User: The target is protein yippee-like At4g27745 from Andrographis paniculata: MDDMAEVSAALPKTRIYSCCNCKNLIAFHNQIIPGDFQGRHGSAFLFSHAMNIRLGRSRHRKLTTGEYILADIYCEDCNSLLGWKFLLAEDDSEKYKEGNFLLDTSKVAEVEDED

The starting nanobody, numbered sequentially rather than by an antibody scheme: QVQLQESGGGLVQAGGSLRLSCAASGNISGINLMGWYRQAPGKERELVASIARRGLALYADSVKGRFTISRDNAKNTVYLQMNSLKPEDTAVYYCAAGKTPPDPGSDGDEDDFDYWGQGTQVTVSS

Computed backbone of the complex, before any changes:
């Protein structure tokens, strides 16, 4: 009996984003909110959900798009700083960000369904 | 320079209310963020509440639902309405003012208030 006989029926591939430092699962690709976003170290994705994270203290911050209350996002396992959560946005045009998770593309890596 | 004039502190029984006021004067251009910190004996100073010019407000978890921060921009005055007071709210309350810190691209750890009041004592008796 060889390894080919153990191959099960394929499941749909799941595109995930993992912590670059420790590979902890952070978010799913299908939870990305489209847009051009900037994080702490360049380009970022905005996700409607994130897992295996810890939030820092809420703080007032001024971004190029206006004023916000943010909380930093840390990887729960390795405490790596991954991005921030938008808690409140001052401008009505930015309120769609509230409750959502901004993750730096330099801090999370896309991994296909192989782990 | 900016001067911060606090008022409204005092002694109150548990369950009672107080309203603090803080008026900013002097060269107030560039002031966006105003707020209140408190320091109890033997403890570190902690943020109670802060509010941006257009009303975006942040509260410490320990005071949410009991305290309300507001401001009158025409008077450059911030208010803290403190309801349902508890003995653990006893502290010196400090008004603070400054500009909202820039984006979290720096790892700055705390609010960057440039100006502070002298403090007003709030004492909540049981």

Expert: Every structure and outcome here is predicted, and none is measured.

User: Binder Ala52 in CDR2 grazes target His60 and Glu67, while Pro104 in CDR3 grazes target Arg40 and Arg61. How does the A52S, P104S variant bind compared with the start?

Expert: Much more weakly, by prediction. Ser104 rests against Arg61, but binder Thr100 loses its packing with target His60, Arg61 and Glu67. That loss may be the cause, though neither mutation can be singled out.

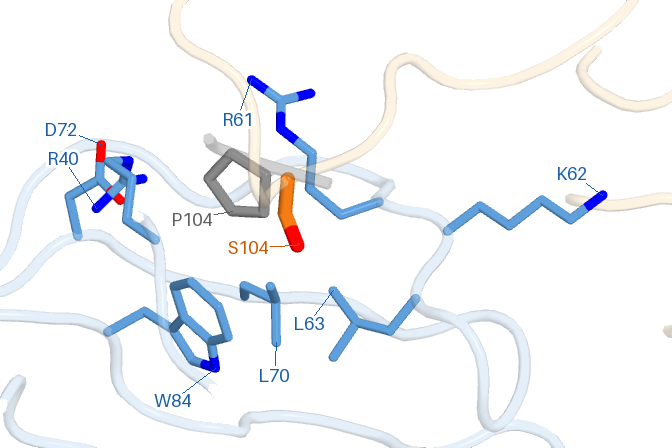
P104S near target Arg40 and Arg61, with the old side chain gray, the new one orange and target residues blue. These views use one predicted model apiece and draw its polar contacts as dashes; the text counts only contacts that most of the models share.

User: In CDR3, Thr100 lies against target His60, Arg61, Lys62 and Glu67, hydrogen-bonding to the last. Asp103 touches target Leu63 and pairs backbones with Lys62. Is T100L with D103A harmful or helpful?

Expert: Helpful, the prediction says, so this becomes the incumbent. Leu100 keeps all four neighbors without the hydrogen bond. Ala103 keeps the backbone pairing and leans on Arg61 instead of Leu63. Leucine may suit the carbon-rich stems of these charged residues, but the mutations share the credit.

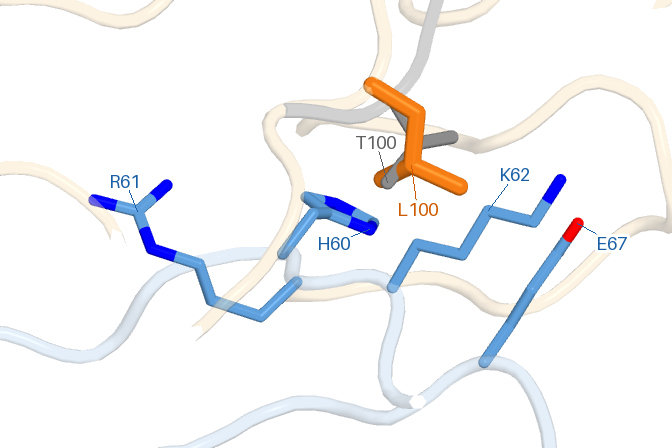
T100L among target His60, Arg61, Lys62 and Glu67.

User: Ser50 in CDR2 hydrogen-bonds to target His60. Does binding survive S50Q intact?

Expert: No, it is predicted to weaken sharply, and no reliable pose emerges. Glutamine can also form hydrogen bonds, but is probably too long for serine's place.

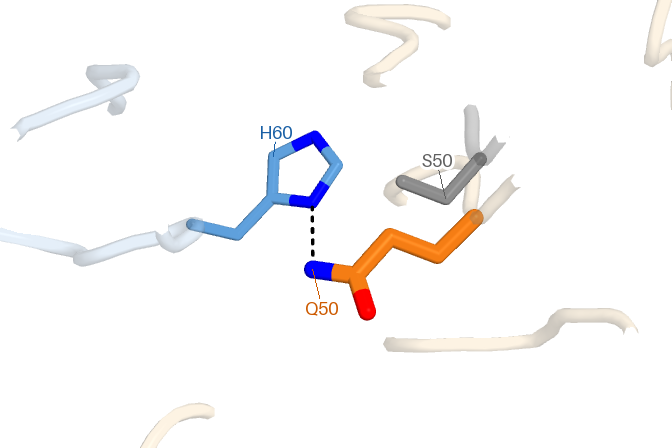
S50Q beside target His60.

User: Leu56 in CDR2 sits against target Tyr68, Ile69, Leu88 and Glu90, and Asp109 in CDR3 makes a backbone hydrogen bond with target Arg57. Tell me what L56W with D109N does to affinity.

Expert: It lowers predicted affinity greatly, leaving the binding position uncertain. Tryptophan may overfill a patch that leucine fits, or the lost negative charge may matter near the target's arginines.

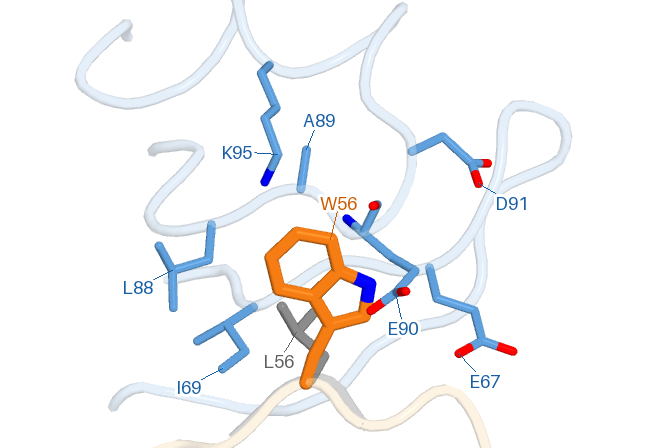
L56W overlaid on the earlier pose, near target Ile69, Leu88 and Glu90.

User: Arg54 in CDR2 touches target Glu67 and Glu90 and forms a salt bridge with Asp91. Leu100 contacts target His60, Arg61, Lys62 and Glu67. Quick question: does R54H with L100V improve binding?

Expert: No, modelled binding is worse. Val100 retains the same neighbors, but His54 only brushes Glu90 and makes no salt bridge. Shorter, mostly uncharged histidine probably suits this acidic patch less well, although valine could contribute too.

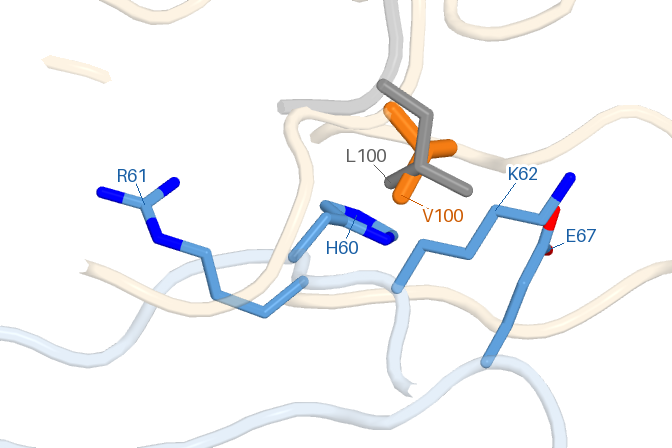
L100V among target His60, Arg61, Lys62 and Glu67.

User: Leu33 in CDR1 rests on target His60, and Glu110 in CDR3 makes backbone hydrogen bonds with target Arg57 and Arg59. If built, would the L33F, E110Y variant beat the incumbent?

Expert: Probably not; it is expected to fall far short, with no trustworthy pose. Phenylalanine could crowd His60, while tyrosine removes a negative charge from a basic neighborhood.

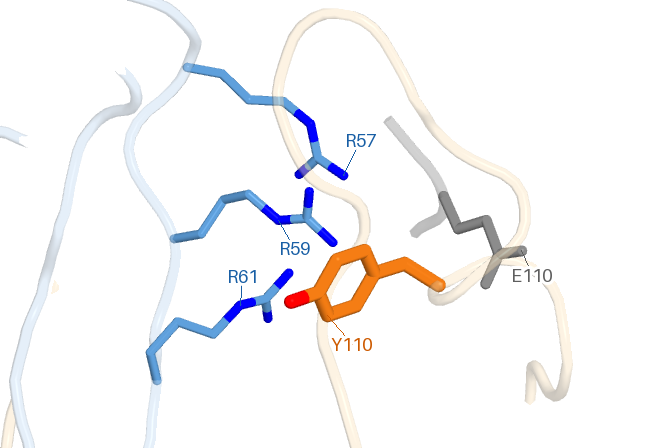
E110Y overlaid on the earlier pose, near target Arg57, Arg59 and Arg61.

User: Leu56 covers the target patch around Ile69 and Leu88, and Leu100 the one around Arg61 and Lys62. Describe how the L56K, L100R variant binds against the incumbent.

Expert: Far more weakly, according to the prediction, which cannot place it with confidence. Lysine brings charge to a largely nonpolar patch, and arginine faces like charges. Either could be responsible.

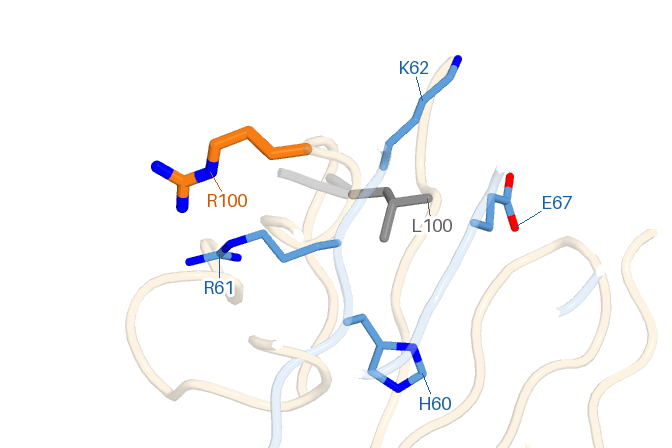
L100R overlaid on the earlier pose, among target His60, Arg61, Lys62 and Glu67.

User: Leu33 touches target His60, while Asp111 in CDR3 only skims target Arg57. Does L33S with D111Q harm or help?

Expert: It apparently does great harm to predicted binding, and no dependable pose remains. Serine likely leaves His60 less covered, though losing aspartate's charge may also count.

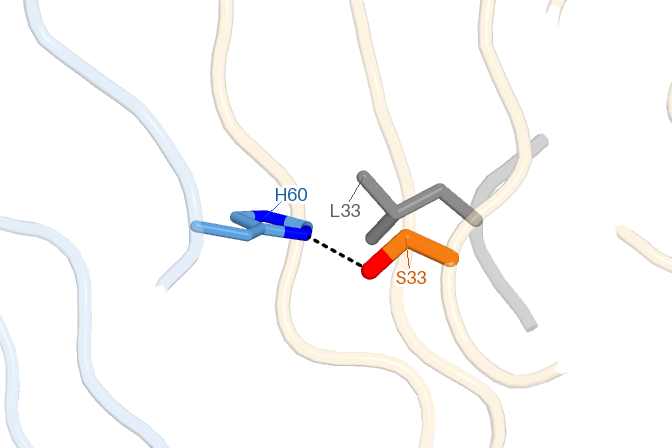
L33S beside target His60.

User: Ala52 lightly contacts target His60 and Glu67. Leu56, besides its packing, makes a backbone hydrogen bond with target Glu90. Does binding come through A52N with L56P intact?

Expert: No, computed binding drops steeply and the pose is unresolved. Proline lacks a backbone NH and could distort CDR2, while asparagine may need more room than alanine.

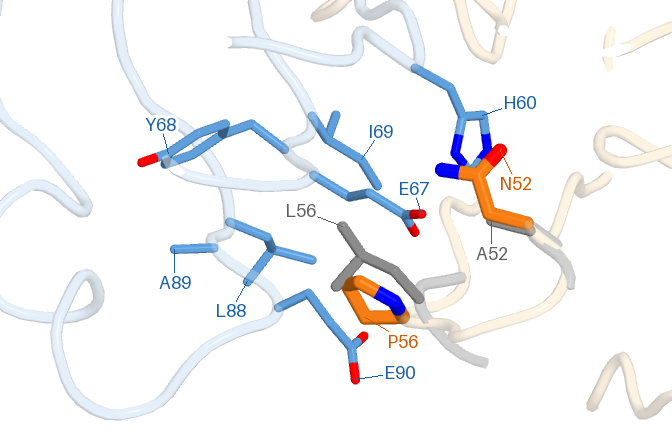
L56P and A52N overlaid on the earlier pose, near target His60, Glu67, Ile69 and Glu90.

User: Leu100 lies across target His60, Arg61, Lys62 and Glu67. What does L100G alone do to affinity?

Expert: It lowers the predicted affinity. Gly100 holds no lasting contact, and binder Pro101 and Ala103 both lose their backbone bonds to target Lys62, despite some new contacts from CDR1 and CDR2. Leucine thus seems both to pack and to hold CDR3 in register.

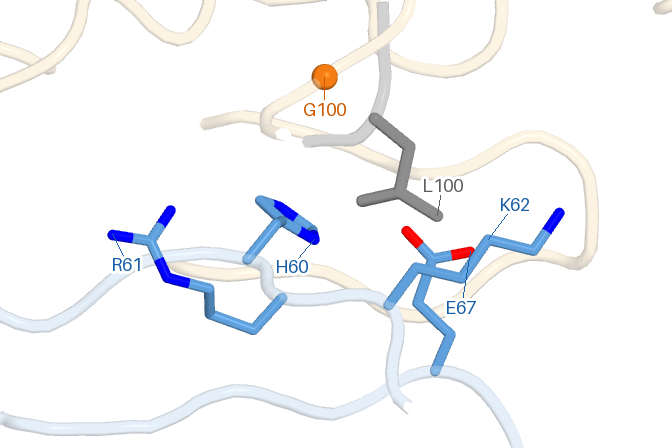
L100G among target His60, Arg61, Lys62 and Glu67.

User: Pro104 now rests against target Arg40. Does P104D make the nanobody bind better?

Expert: Yes, predicted binding goes up, giving a new incumbent. Asp104 still touches Arg40, and binder Pro102 gains contact with target Lys62, though binder Asp112 loses a salt bridge to target Arg59. A negative charge plausibly suits this basic surface, but Asp104 shows no salt bridge to confirm that.

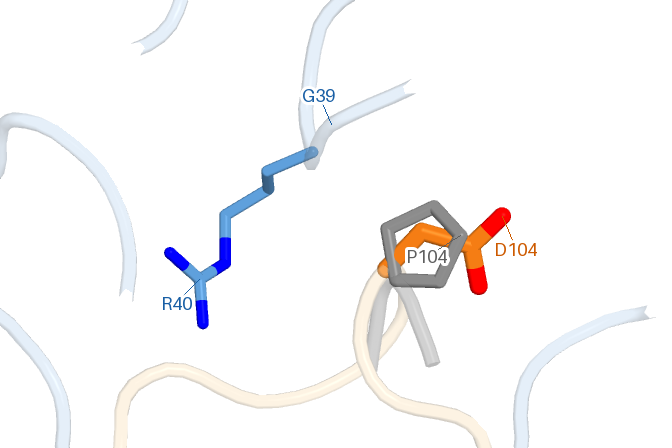
P104D beside target Gly39 and Arg40.

User: In CDR3, Pro101 touches target Arg61 and pairs backbones with Lys62, which Pro102 also touches. Would a P101Y, P102W variant outdo the incumbent?

Expert: Most likely, yes; predicted binding improves, and both mutations carry forward. Tyr101 preserves proline's contacts, while Trp102 spreads across target Lys62, Leu63 and Thr64. That broader cover may explain the gain, but neither mutation is tested alone.

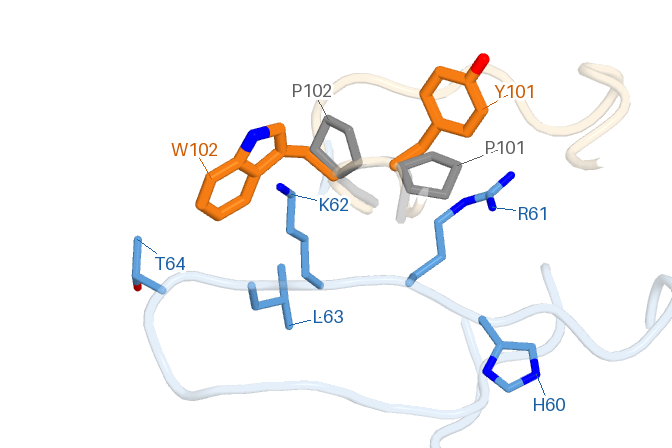
P101Y and P102W along target His60 through Thr64.

User: Leu58 in CDR2 contacts target Ser58, His60 and Ile69, and Tyr101 sits along target Arg61 and Lys62. How does the L58F, Y101F variant compare?

Expert: It is predicted to bind about as well as the incumbent, which stays. Phe58 keeps Ser58 and Ile69 but loses His60. Phe101 retains tyrosine's contacts, suggesting the hydroxyl is dispensable, unless opposing effects cancel.

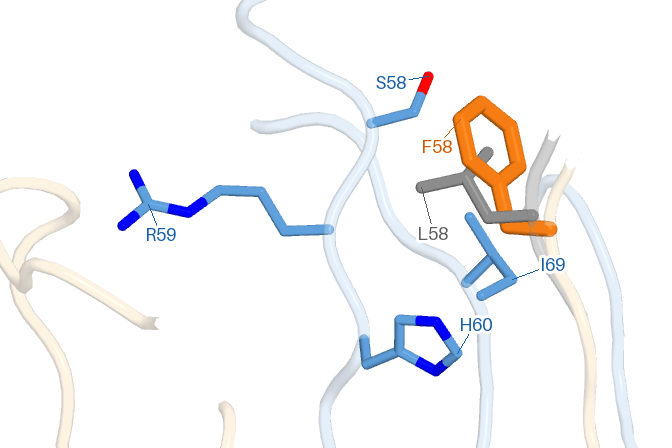
L58F near target Ser58, Arg59, His60 and Ile69.

User: Ser50 still hydrogen-bonds to target His60. Is S50A harmful or helpful?

Expert: Very harmful, by prediction, with no convincing pose. Alanine removes only the hydroxyl. Taken with the glutamine result, this suggests the site needs both small size and a hydrogen-bonding group.

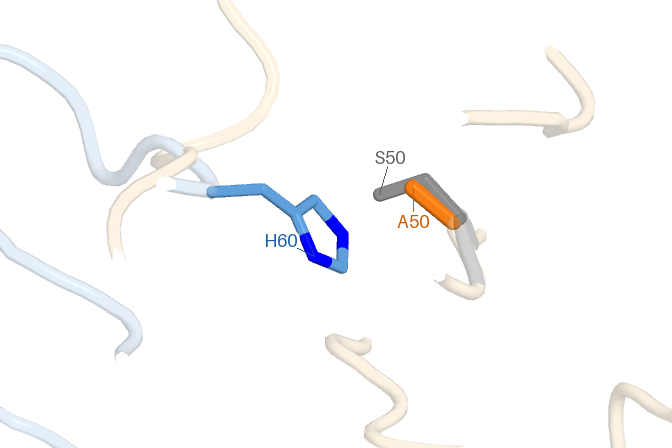
S50A overlaid on the earlier pose, beside target His60.

User: Trp102 spans target Lys62, Leu63 and Thr64, and Asp112 in CDR3 now forms a salt bridge with target Arg61. Does binding survive W102F with D112P intact?

Expert: No, it weakens in the prediction. Phe102 no longer reaches Thr64, and Pro112 makes no consistent contact. The smaller ring, the lost salt bridge or both could account for it.

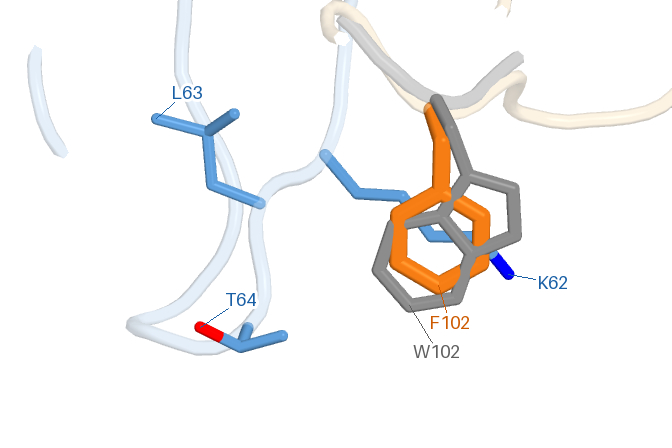
W102F beside target Lys62, Leu63 and Thr64.

User: Which design is best overall?

Expert: The one carrying T100L, P101Y, P102W, D103A and P104D, all in CDR3. It is predicted to bind far better than the start, with a confidently modelled interface.

Its sequence: QVQLQESGGGLVQAGGSLRLSCAASGNISGINLMGWYRQAPGKERELVASIARRGLALYADSVKGRFTISRDNAKNTVYLQMNSLKPEDTAVYYCAAGKLYWADGSDGDEDDFDYWGQGTQVTVSS

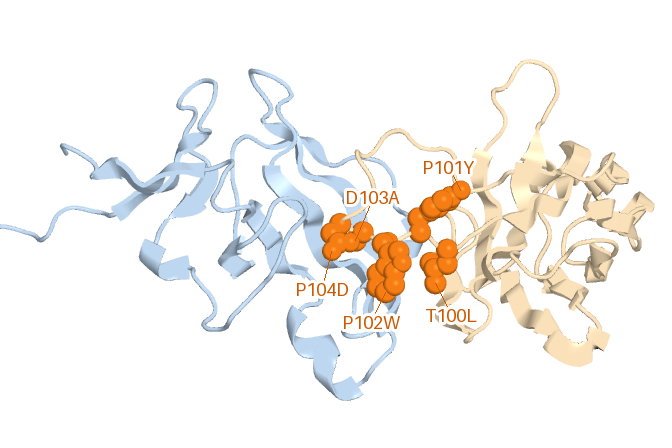
The final complex, with the target pale blue, the binder pale orange and side chains that differ from the start as orange spheres.

User: What does this target want from a binder?

Expert: The predictions favor a CDR3 that lies along target Arg59 through Thr64, with binder positions 101 and 103 pairing backbones with Lys62. They favor leucine at 100, tyrosine or phenylalanine at 101, tryptophan at 102 and alanine at 103, although those last three choices rest on paired mutations. Aspartate is favored at 104 near target Arg40, and binder Asp112 supplies a salt bridge to target Arg61.

Elsewhere, they favor keeping binder Ser50 and Leu33 against target His60, Leu56 on target Tyr68 and Ile69, and Arg54 by target Glu67. Position 58 appears to accept leucine or phenylalanine.

The clearest things to avoid are glutamine or alanine at 50 and glycine at 100. Paired mutations also caution against replacing Leu33, Ala52, Arg54 or Leu56, putting positive charge at 100, or removing the acidic side chains at 109 through 112.